The target is a putative N-formylglutamate amidohydrolase from Bacteria, and the sequence shown may be only one domain of it.

Target: MSSENLLGPEDPAPVELVNPKGRAPLLLVCEHAGQAVPARLGRLGLTQADLDDHIGWDIGAAALARRLALALDAPAVLQRYSRLVIDCNRPPEAPDAMPEVSDARPVPGNHALSEAARRARIDEIFTPFQEAVARQLARSGLRATFSIHSYTPRMRDGQPRAWDAGFLFREDRATSERLARALQALSGDLTIGLNQPYDVDAASDWFVPRHAEPSGLPHSLVEIRNDHIREASGQALWTTRLAHIFRPFLMETSA

Starting nanobody (VHH), numbered sequentially along the chain: QVQLVESGGGLVQPGGSLRLSCAASGSNIEYSIMGWYRQAPGKQRELVAHILDELLTNYADSVKGRFTISRDNAKNTVYLQMNSLKPEDTAVYYCNEIGDLDVPQDEDYLDKYGSWGQGTQVTVSS

Co-folded model of the target and the binder:
């Protein structure tokens, strides 16, 4: 092994395939599923508490994605490294793909990155993940794809975010509206947003403009407020909710 | 944490029926993914069926149309109705509650995690 590689033998592979033989015509994706940091990068100059917080990963999203894959018998592709190493839902050239500051916290391990250091993260984490997603999307017979995310109730310098969940889209508003209506009918007490808490933009996002839209599939990027899914009981409840609203995309008559 | 106890196994002739029960205690399984697995002598444990609720069920191809998984949340119990039994259905049947899946996996992992019962023997023989 070359000493020039970012990922060493003790570092996990960047891609986790869940239920890869799943028969449902649905692909689930979770770009912010993991908290791993390559051993050579230490903790990026952060504490473990910072890496465990929402800046390091989407709290609860991996558990939710894994449970959904099983409940629906669908494959899921999860990214195992912290979004602070490289955000796989951003173009690699975006300034927040390897952020120097996240939620008002400096990320010292990302300051003054050389071009070689940036290239290593792209080649060894970003590219393998995007290739795994593309391979799954090439399967014939798929009927939808959803990316599973979570968000913090409040950023340090922001306003409280009252939405319990959001469905994010760019061109495919209809799929997100359908999901939001179904969720609202299932659980009348929820506050559900469309393009909340975030907008989707082709210059700053990856899954929607670079995977989902070119595939031509119905799609949405699903955001659950992370206080709902920190614990197994909330993860189980939200699995039921999301599985039921995704299920209609599996129910088609074959000719 | 959750305790699972299977019952309802036994000896039955080909073409017969059995209904397996899996009673859960120690935890509410209302939103859990529940499953039935089986292991024949000398074979690996294999998925038979799993259920989130009656609209979200999946079956192995070998049992589809013959077996029905169901649940009764008021009794905290999962069932497997097994009809048109064949000698190849002979196995120990295990109930499973899918637990925390915070372990990265690149293989078939459904049968490796979660809480398991002790199993109930089903024998299909003339």
């Amino acid at each position: 092994m070359s000493s020039e590689n970012l990922l060493g033998p003790e570092d996990p592979a960047p891609v986790e395939l869940v239920n890869p033989k799943g028969r449902a015509p649905l692909l689930l994706v979770c770009e912010h599923a993991g908290q791993a940091v390559p051993a050579r990068l230490g903790r990026l100059g952060l504490t473990q508490a910072d890496l465990d917080d929402h800046i390091g990963w989407d709290i609860g999203a991996a558990a939710l994605a894994r449970r959904l894959a099983l409940a629906l018998d669908a494959p899921a592709v999860l990214q195992r490294y912290s979004r602070l190493v490289i955000d796989c839902n951003r173009p690699p050239e975006a300034p927040d793909a390897m952020p120097e500051v996240s939620d008002a916290r400096p990320v010292p391990g990302n300051h003054a990155l050389s071009e070689a250091a940036r290239r290593a993260r792209i080649d060894e984490i970003f590219t393998p993940f995007q290739e795994a997603v593309a391979r799954q999307l090439a399967r014939s017979g798929l009927r939808a794809t959803f990316s599973i995310h979570s968000y913090t109730p409040r950023m340090r310098d922001g306003q409280p975010r009252a939405w319990d969940a959001g469905f994010l889209f760019r061109e495919d508003r209809a799929t997100s509206e359908r999901l939001a209506r179904a969720l609202q009918a299932l659980s009348g007490d929820l506050t559900i947003g469309l393009n909340q808490p975030y907008d989707v933009d082709a210059a700053s996002d990856w899954f929607v403009p670079r995977h989902a839209e070119p595939s031509g599939l119905p799609h949405s990027l699903v955001e659950i407020r992370n206080d709902h899914i920190r614990e197994a009981s909330g993860q189980a409840l939200w699995t039921t909710r999301l599985a039921h609203i995704f299920r209609p995309f599996l129910m088609e008559t074959s000719a | 944490q959750v305790q699972l106890v299977e019952s309802g196994g036994g000896l039955v002739q080909p073409g017969g029926s059995l209904r397996l029960s899996c009673a859960a205690s120690g935890s509410n399984i209302e939103y859990s993914i529940m499953g039935w697995y089986r292991q024949a002598p000398g074979k690996q444990r294999e998925l038979v069926a799993h259920i989130l609720d009656e609209l979200l069920t999946n079956y192995a191809d070998s049992v589809k149309g013959r077996f029905t998984i169901s649940r009764d949340n008021a009794k905290n119990t999962v069932y497997l109705q097994m009809n048109s039994l064949k000698p190849e259905d002979t196995a120990v049947y295990y109930c499973n509650e899918i637990g925390d899946l915070d372990v990265p996996q690149d293989e078939d992992y459904l049968d490796k995690y979660g809480s398991w019962g002790q199993g109930t023997q089903v024998t299909v023989s003339s």

All structures and outcomes below are computed, not measured: plausible predictions from a structural model that nobody has verified.

### Design 1: G99E, L101I, P104A, Y109F

All four changes were in CDR3 of the starting nanobody, the first baseline. G99 only grazed target R67. L101 lay against target R66 and hydrogen-bonded to it through its own backbone. P104 rested on target E16, and Y109 on target V18.

Once these four changes were in the sequence, affinity was predicted to be lower, so the baseline stayed as it was. The model couldn't place this variant reliably, so there are no new contacts to read. One plausible cost is P104A, since alanine offers less surface to E16, but the four changes came together and none can be singled out.

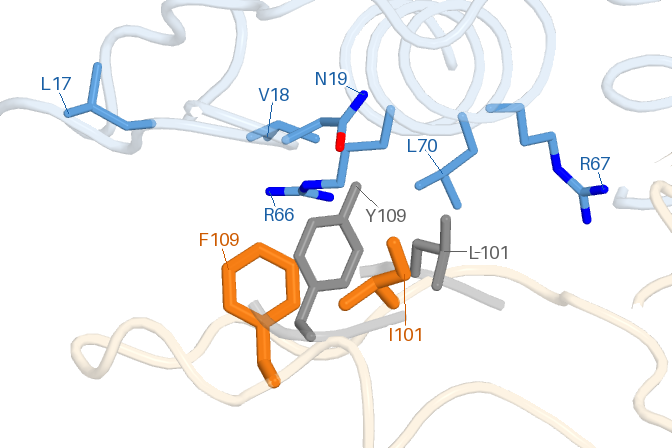
Y109F and L101I laid onto the earlier design's pose near target L17, V18, N19, R66, R67 and L70, with the old side chains gray, the new ones orange and the target blue. Dashes in these pictures mark polar contacts in a single prediction; the text counts only contacts that most of the models share.

### Design 2: G99Y, L101R, L110M

This was CDR3 again, on the same baseline. G99 sat near target R67 with little contact, L101 covered target R66, and L110 was in nonpolar contact with target L70.

For binding to the target, this set was predicted to be strongly detrimental, and it was dropped. No trustworthy pose came back. The likeliest problem is charge: L101R puts a positive side chain where the target already presents R66, with R67 next to it. G99Y and L110M may have contributed too.

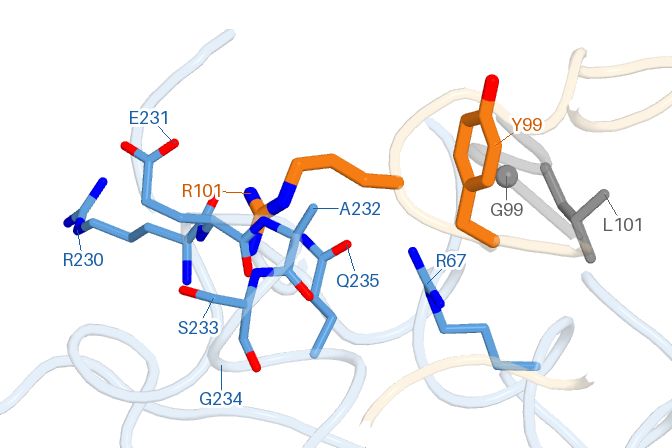
L101R and G99Y laid onto the earlier design's pose, with target R67, R230, E231, A232, S233, G234 and Q235 drawn.

### Design 3: I33V, L52I, D53Y, Q105F

These changes spanned all three loops. I33 in CDR1 sat against target R67, L70 and A71. In CDR2, L52 lightly touched target A71, T239, T240 and A243, while D53 hydrogen-bonded to target H244. Q105 in CDR3 used its backbone to hydrogen-bond target E16.

What happened to predicted binding with this set was that it went down, by a lot. The baseline held. The model gave no dependable placement. D53Y is a reasonable suspect, because it swaps a small, negatively charged hydrogen-bonding partner for a bulky neutral ring, but nothing here isolates it.

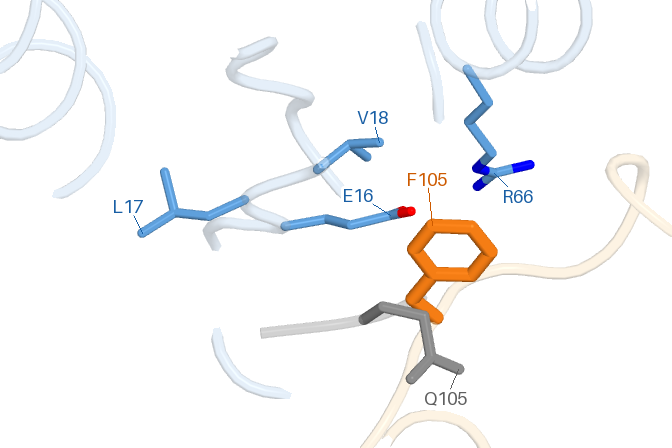
Q105F near target E16, L17, V18 and R66.

### Design 4: L55I, D100E

L55 in CDR2 rested on target H244 and R247 and made a backbone hydrogen bond to R247. D100 in CDR3 made only slight contact with target R67.

Once L55I and D100E were in the sequence, affinity was predicted to be much lower, and the baseline was kept. The pose was too uncertain to interpret. The contacts don't explain the size of this drop: leucine and isoleucine are both nonpolar and equally large, and aspartate and glutamate carry the same charge.

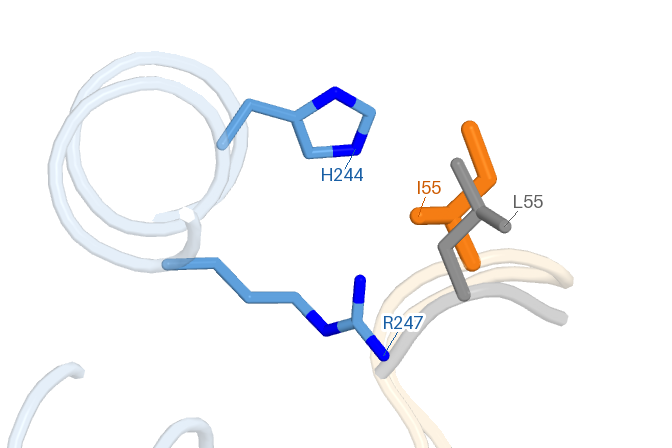
L55I near target H244 and R247.

### Design 5: L52N, T57I, L101F, D106H

In CDR2, L52 had only loose contact with the target's A71, T239, T240 and A243, and T57 had no steady contact. In CDR3, L101 covered target R66 and D106 came near target R80.

For binding to the target, this combination was predicted to be beneficial, and it became the new baseline. N52 gained a hydrogen bond to target T240. F101 spread over target A63, R66, R67 and L70 and kept its backbone hydrogen bond to R66. I57 made slight contact with target R247, and H106 had no steady partner. The larger aromatic ring at 101 probably helped by covering more surface, though the other three changes came with it.

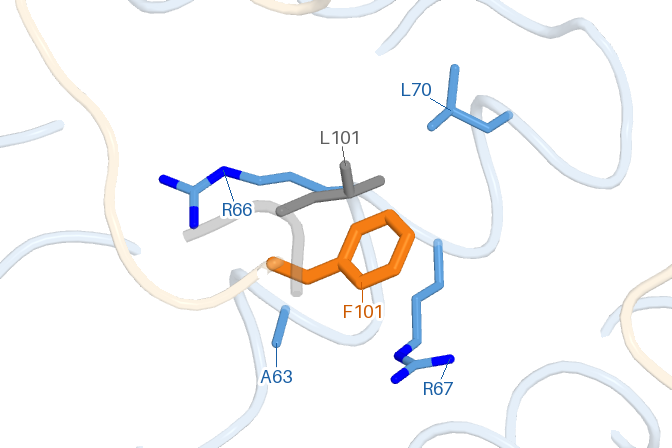
L101F near target A63, R66, R67 and L70.

### Design 6: D53N, L56V, P104I, Y109K

In the new baseline, D53 hydrogen-bonded to target T240 and rested against it. L56, also in CDR2, contacted target A71, T239 and A243. In CDR3, P104 lightly touched target E16, R66 and R80, and Y109 lay on target L70.

What happened to predicted binding with these four changes was that it went sharply down, so none was carried forward. Again there was no reliable pose. Y109K may have hurt by putting a charged side chain where an aromatic one had met nonpolar L70, but the other three changes can't be excluded.

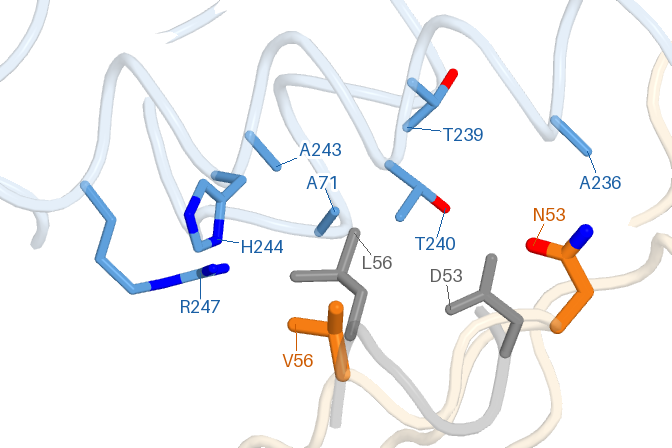
L56V and D53N near target A71, A236, T239, T240, A243, H244 and R247.

### Design 7: L55D, D102N

L55 in CDR2 now had a backbone hydrogen bond to target H244. D102 in CDR3 made faint contact with target A63, R66 and Q235.

Once L55D and D102N were in the sequence, affinity was predicted to be much lower, and the baseline was unchanged. The model wasn't sure where the variant sat. L55D trades a nonpolar side chain for a smaller charged one, which may be the cost, but this pair alone can't separate it from D102N.

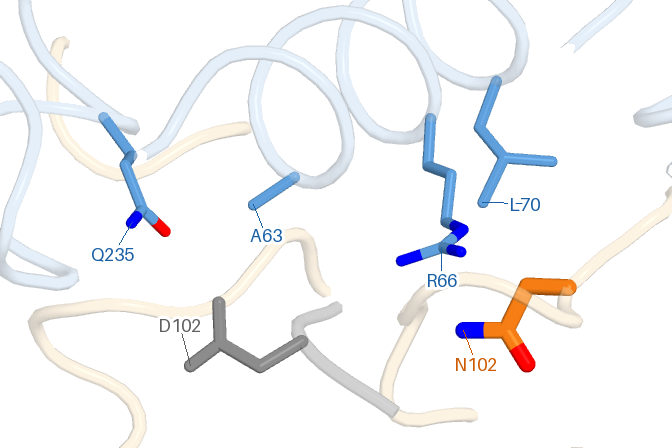
D102N laid onto the earlier design's pose, with target A63, R66, L70 and Q235 drawn.

### Design 8: L55I, D102N, D108E

This started from the same baseline, with L55 bonded through its backbone to target H244 and D102 close to target A63, R66 and Q235. D108, in CDR3, had no steady contact.

For binding to the target, this set was predicted to be strongly beneficial, and all three changes entered the baseline. I55 rested on target T240, and N102 kept the same faint contacts as before. E108 lay against target P20 and K21 and paired backbone to backbone with K21. Nearby, P104 settled on target E16 and R80, and H106 on E16. The longer acidic side chain at 108 probably reached positively charged K21 better, though the gain belongs to the set.

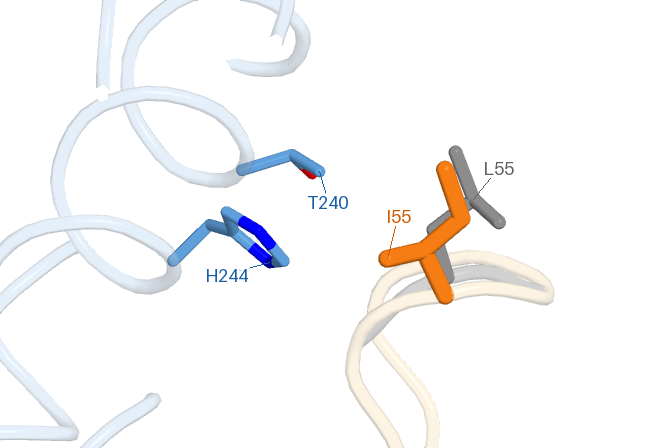
L55I near target T240 and H244.

### Design 9: N52L, I55L

Both changes were in CDR2. N52 hydrogen-bonded to target R67 and T240, and I55 sat against T240.

What happened to predicted binding with N52L and I55L was that it went up, and the pair became the baseline. L52 now rested on target A236 and T239. L55 kept its contact with T240 and regained the backbone hydrogen bond to H244. E107 in CDR3 also gained a backbone-to-backbone hydrogen bond with target N19. Nonpolar contact at 52 seems to have been worth more than the lost polar ones, although I55L shares the credit.

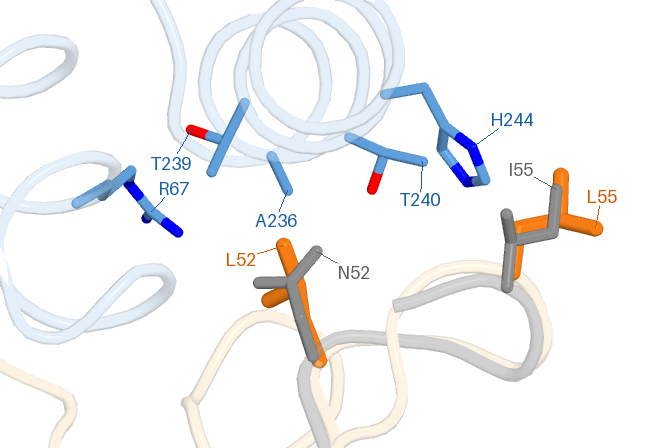
N52L and I55L near target R67, A236, T239, T240 and H244.

### Design 10: L56W, Y109F

L56 in CDR2 contacted target T240 and A243. Y109 in CDR3 lay on target K21.

Once L56W and Y109F were in the sequence, affinity was predicted to be much lower, and the baseline stayed. This time there was a pose to inspect. W56 touched target L72, A243, H244 and R247, and F109 moved to V18, R66 and L70. However, P104 lost R80, H106 lost E16, and E107 lost its hydrogen bond with N19. Tryptophan may simply be too large for position 56, but the CDR3 losses could equally stem from Y109F.

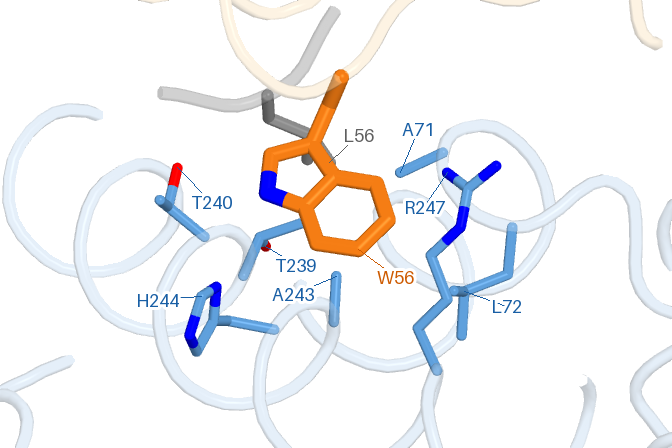
L56W near target A71, L72, T239, T240, A243, H244 and R247.

### Design 11: D53L, L56D, N102R

D53 hydrogen-bonded to target T240, L56 contacted T240 and A243, and N102 lightly touched target A63 and R66.

For binding to the target, this trio was predicted to be strongly detrimental, and it was not kept. No confident placement emerged. D53L probably cost something, because leucine's side chain can't hydrogen-bond to T240. The separate effects of L56D and N102R remain unknown.

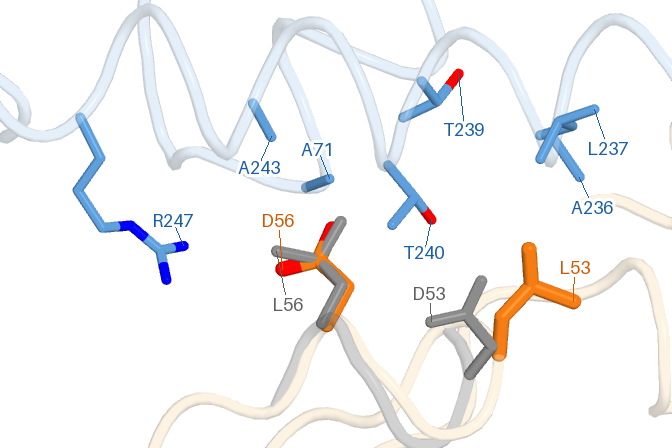
L56D and D53L laid onto the earlier design's pose, with target A71, A236, L237, T239, T240, A243 and R247 drawn.

### Design 12: Y31F, L55G, E107Q, Y113F

Y31 in CDR1 rested on target A232, S233 and A236, with a backbone hydrogen bond to R67. L55 contacted T240 and bonded through its backbone to H244. E107 paired backbone to backbone with N19. Y113, late in CDR3, lay against N19 and L70, and its side chain hydrogen-bonded to the backbone of N19.

What happened to predicted binding with these four changes was that it went far down, leaving the baseline in place. The pose was unreliable. Y113F removes the hydroxyl needed for that side-chain hydrogen bond, a likely loss, but L55G also strips away a whole side chain.

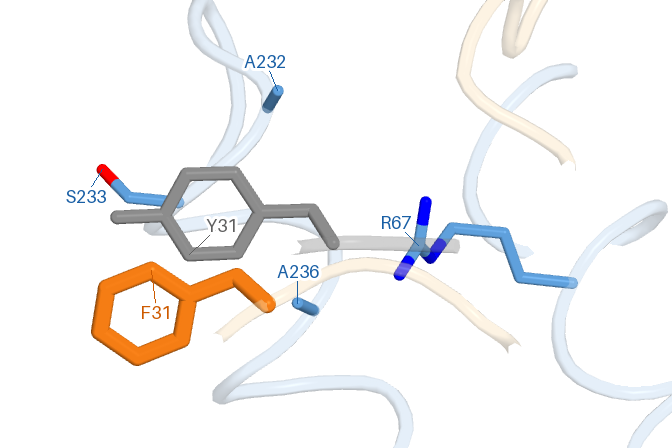
Y31F near target R67, A232, S233 and A236.

### Design 13: H106D, E108D

Both changes were in CDR3. H106 rested on target E16, while E108 covered P20 and K21 and paired with K21's backbone through its own.

Once H106D and E108D were in the sequence, affinity was predicted to be much lower, so the baseline remained. D106 did form a salt bridge with target R80, but D108 lost all steady contact. Farther away, I33 and H50 lost their contacts with A71. Aspartate is shorter than glutamate, which probably explains the lost reach at 108. The new salt bridge evidently didn't compensate in the prediction.

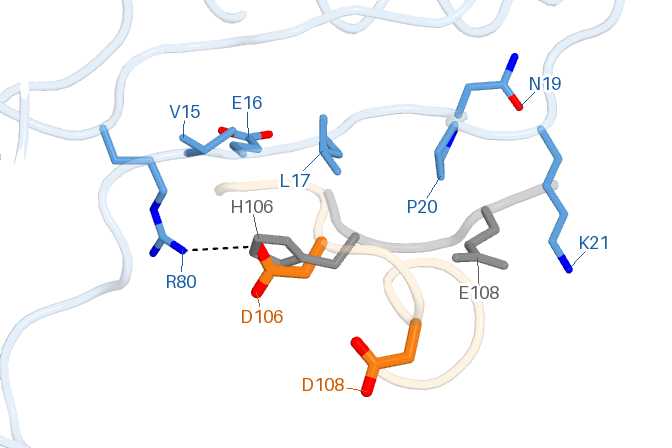
H106D and E108D near target V15, E16, L17, N19, P20, K21 and R80.

### Design 14: I33Y, H106Y, Y109L

I33 in CDR1 sat on target L70 and A71. In CDR3, H106 rested on E16 and Y109 on K21.

For binding to the target, this set was predicted to be strongly detrimental, and the baseline stood. Y33 touched the same two residues, Y106 shifted to L70, and L109 had only faint contact with L70. H50 lost its side-chain hydrogen bond to the backbone of A71, and I98 lost L70. Tyrosine's extra bulk at 33 may have disturbed the fit, though the three changes can't be separated.

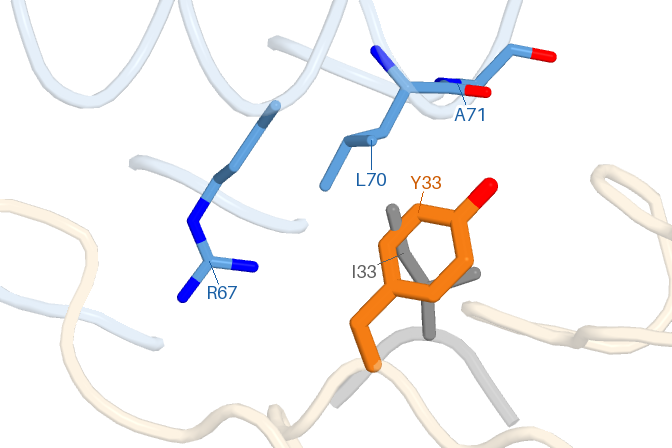
I33Y near target R67, L70 and A71.

### What this target wants

The best design overall was Design 9, predicted to bind far better than the start. It differs from the start by T57I, L101F, D102N, D106H and D108E; positions 52 and 55 ended up as leucine again.

Final nanobody: QVQLVESGGGLVQPGGSLRLSCAASGSNIEYSIMGWYRQAPGKQRELVAHILDELLINYADSVKGRFTISRDNAKNTVYLQMNSLKPEDTAVYYCNEIGDFNVPQHEEYLDKYGSWGQGTQVTVSS

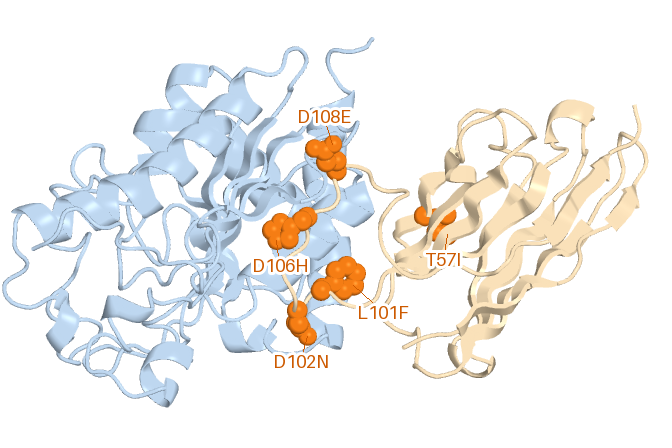
The whole final complex, with the target pale blue, the binder pale orange and the side chains that differ from the start shown as orange spheres.

The predictions favor a nonpolar CDR1 and CDR2 surface against the target's helices. Isoleucine at 33 suits L70 and A71; both valine and tyrosine appeared only in losing sets. Leucine at 52, 55 and 56 covers the stretch from A236 to A243. Isoleucine at 55 gave mixed results, while aspartate and glycine there appeared only in losing sets, as did valine, tryptophan and aspartate at 56. Within this patch, D53 is the polar exception: asparagine, leucine and tyrosine all came with large predicted losses.

In CDR3, the predictions favor a broad aromatic at 101 over R66 and R67, and argue against arginine there. Glutamate at 108 suits K21 better than the shorter aspartate. Histidine at 106 and proline at 104 fit beside E16, and tyrosine at 109 outlasted phenylalanine, lysine and leucine. Y113 is best left able to hydrogen-bond to N19.

Most of these lessons come from changes made together, so treat them as leanings. The safest starting point for new work would be to keep these contacts and test the uncertain positions one at a time.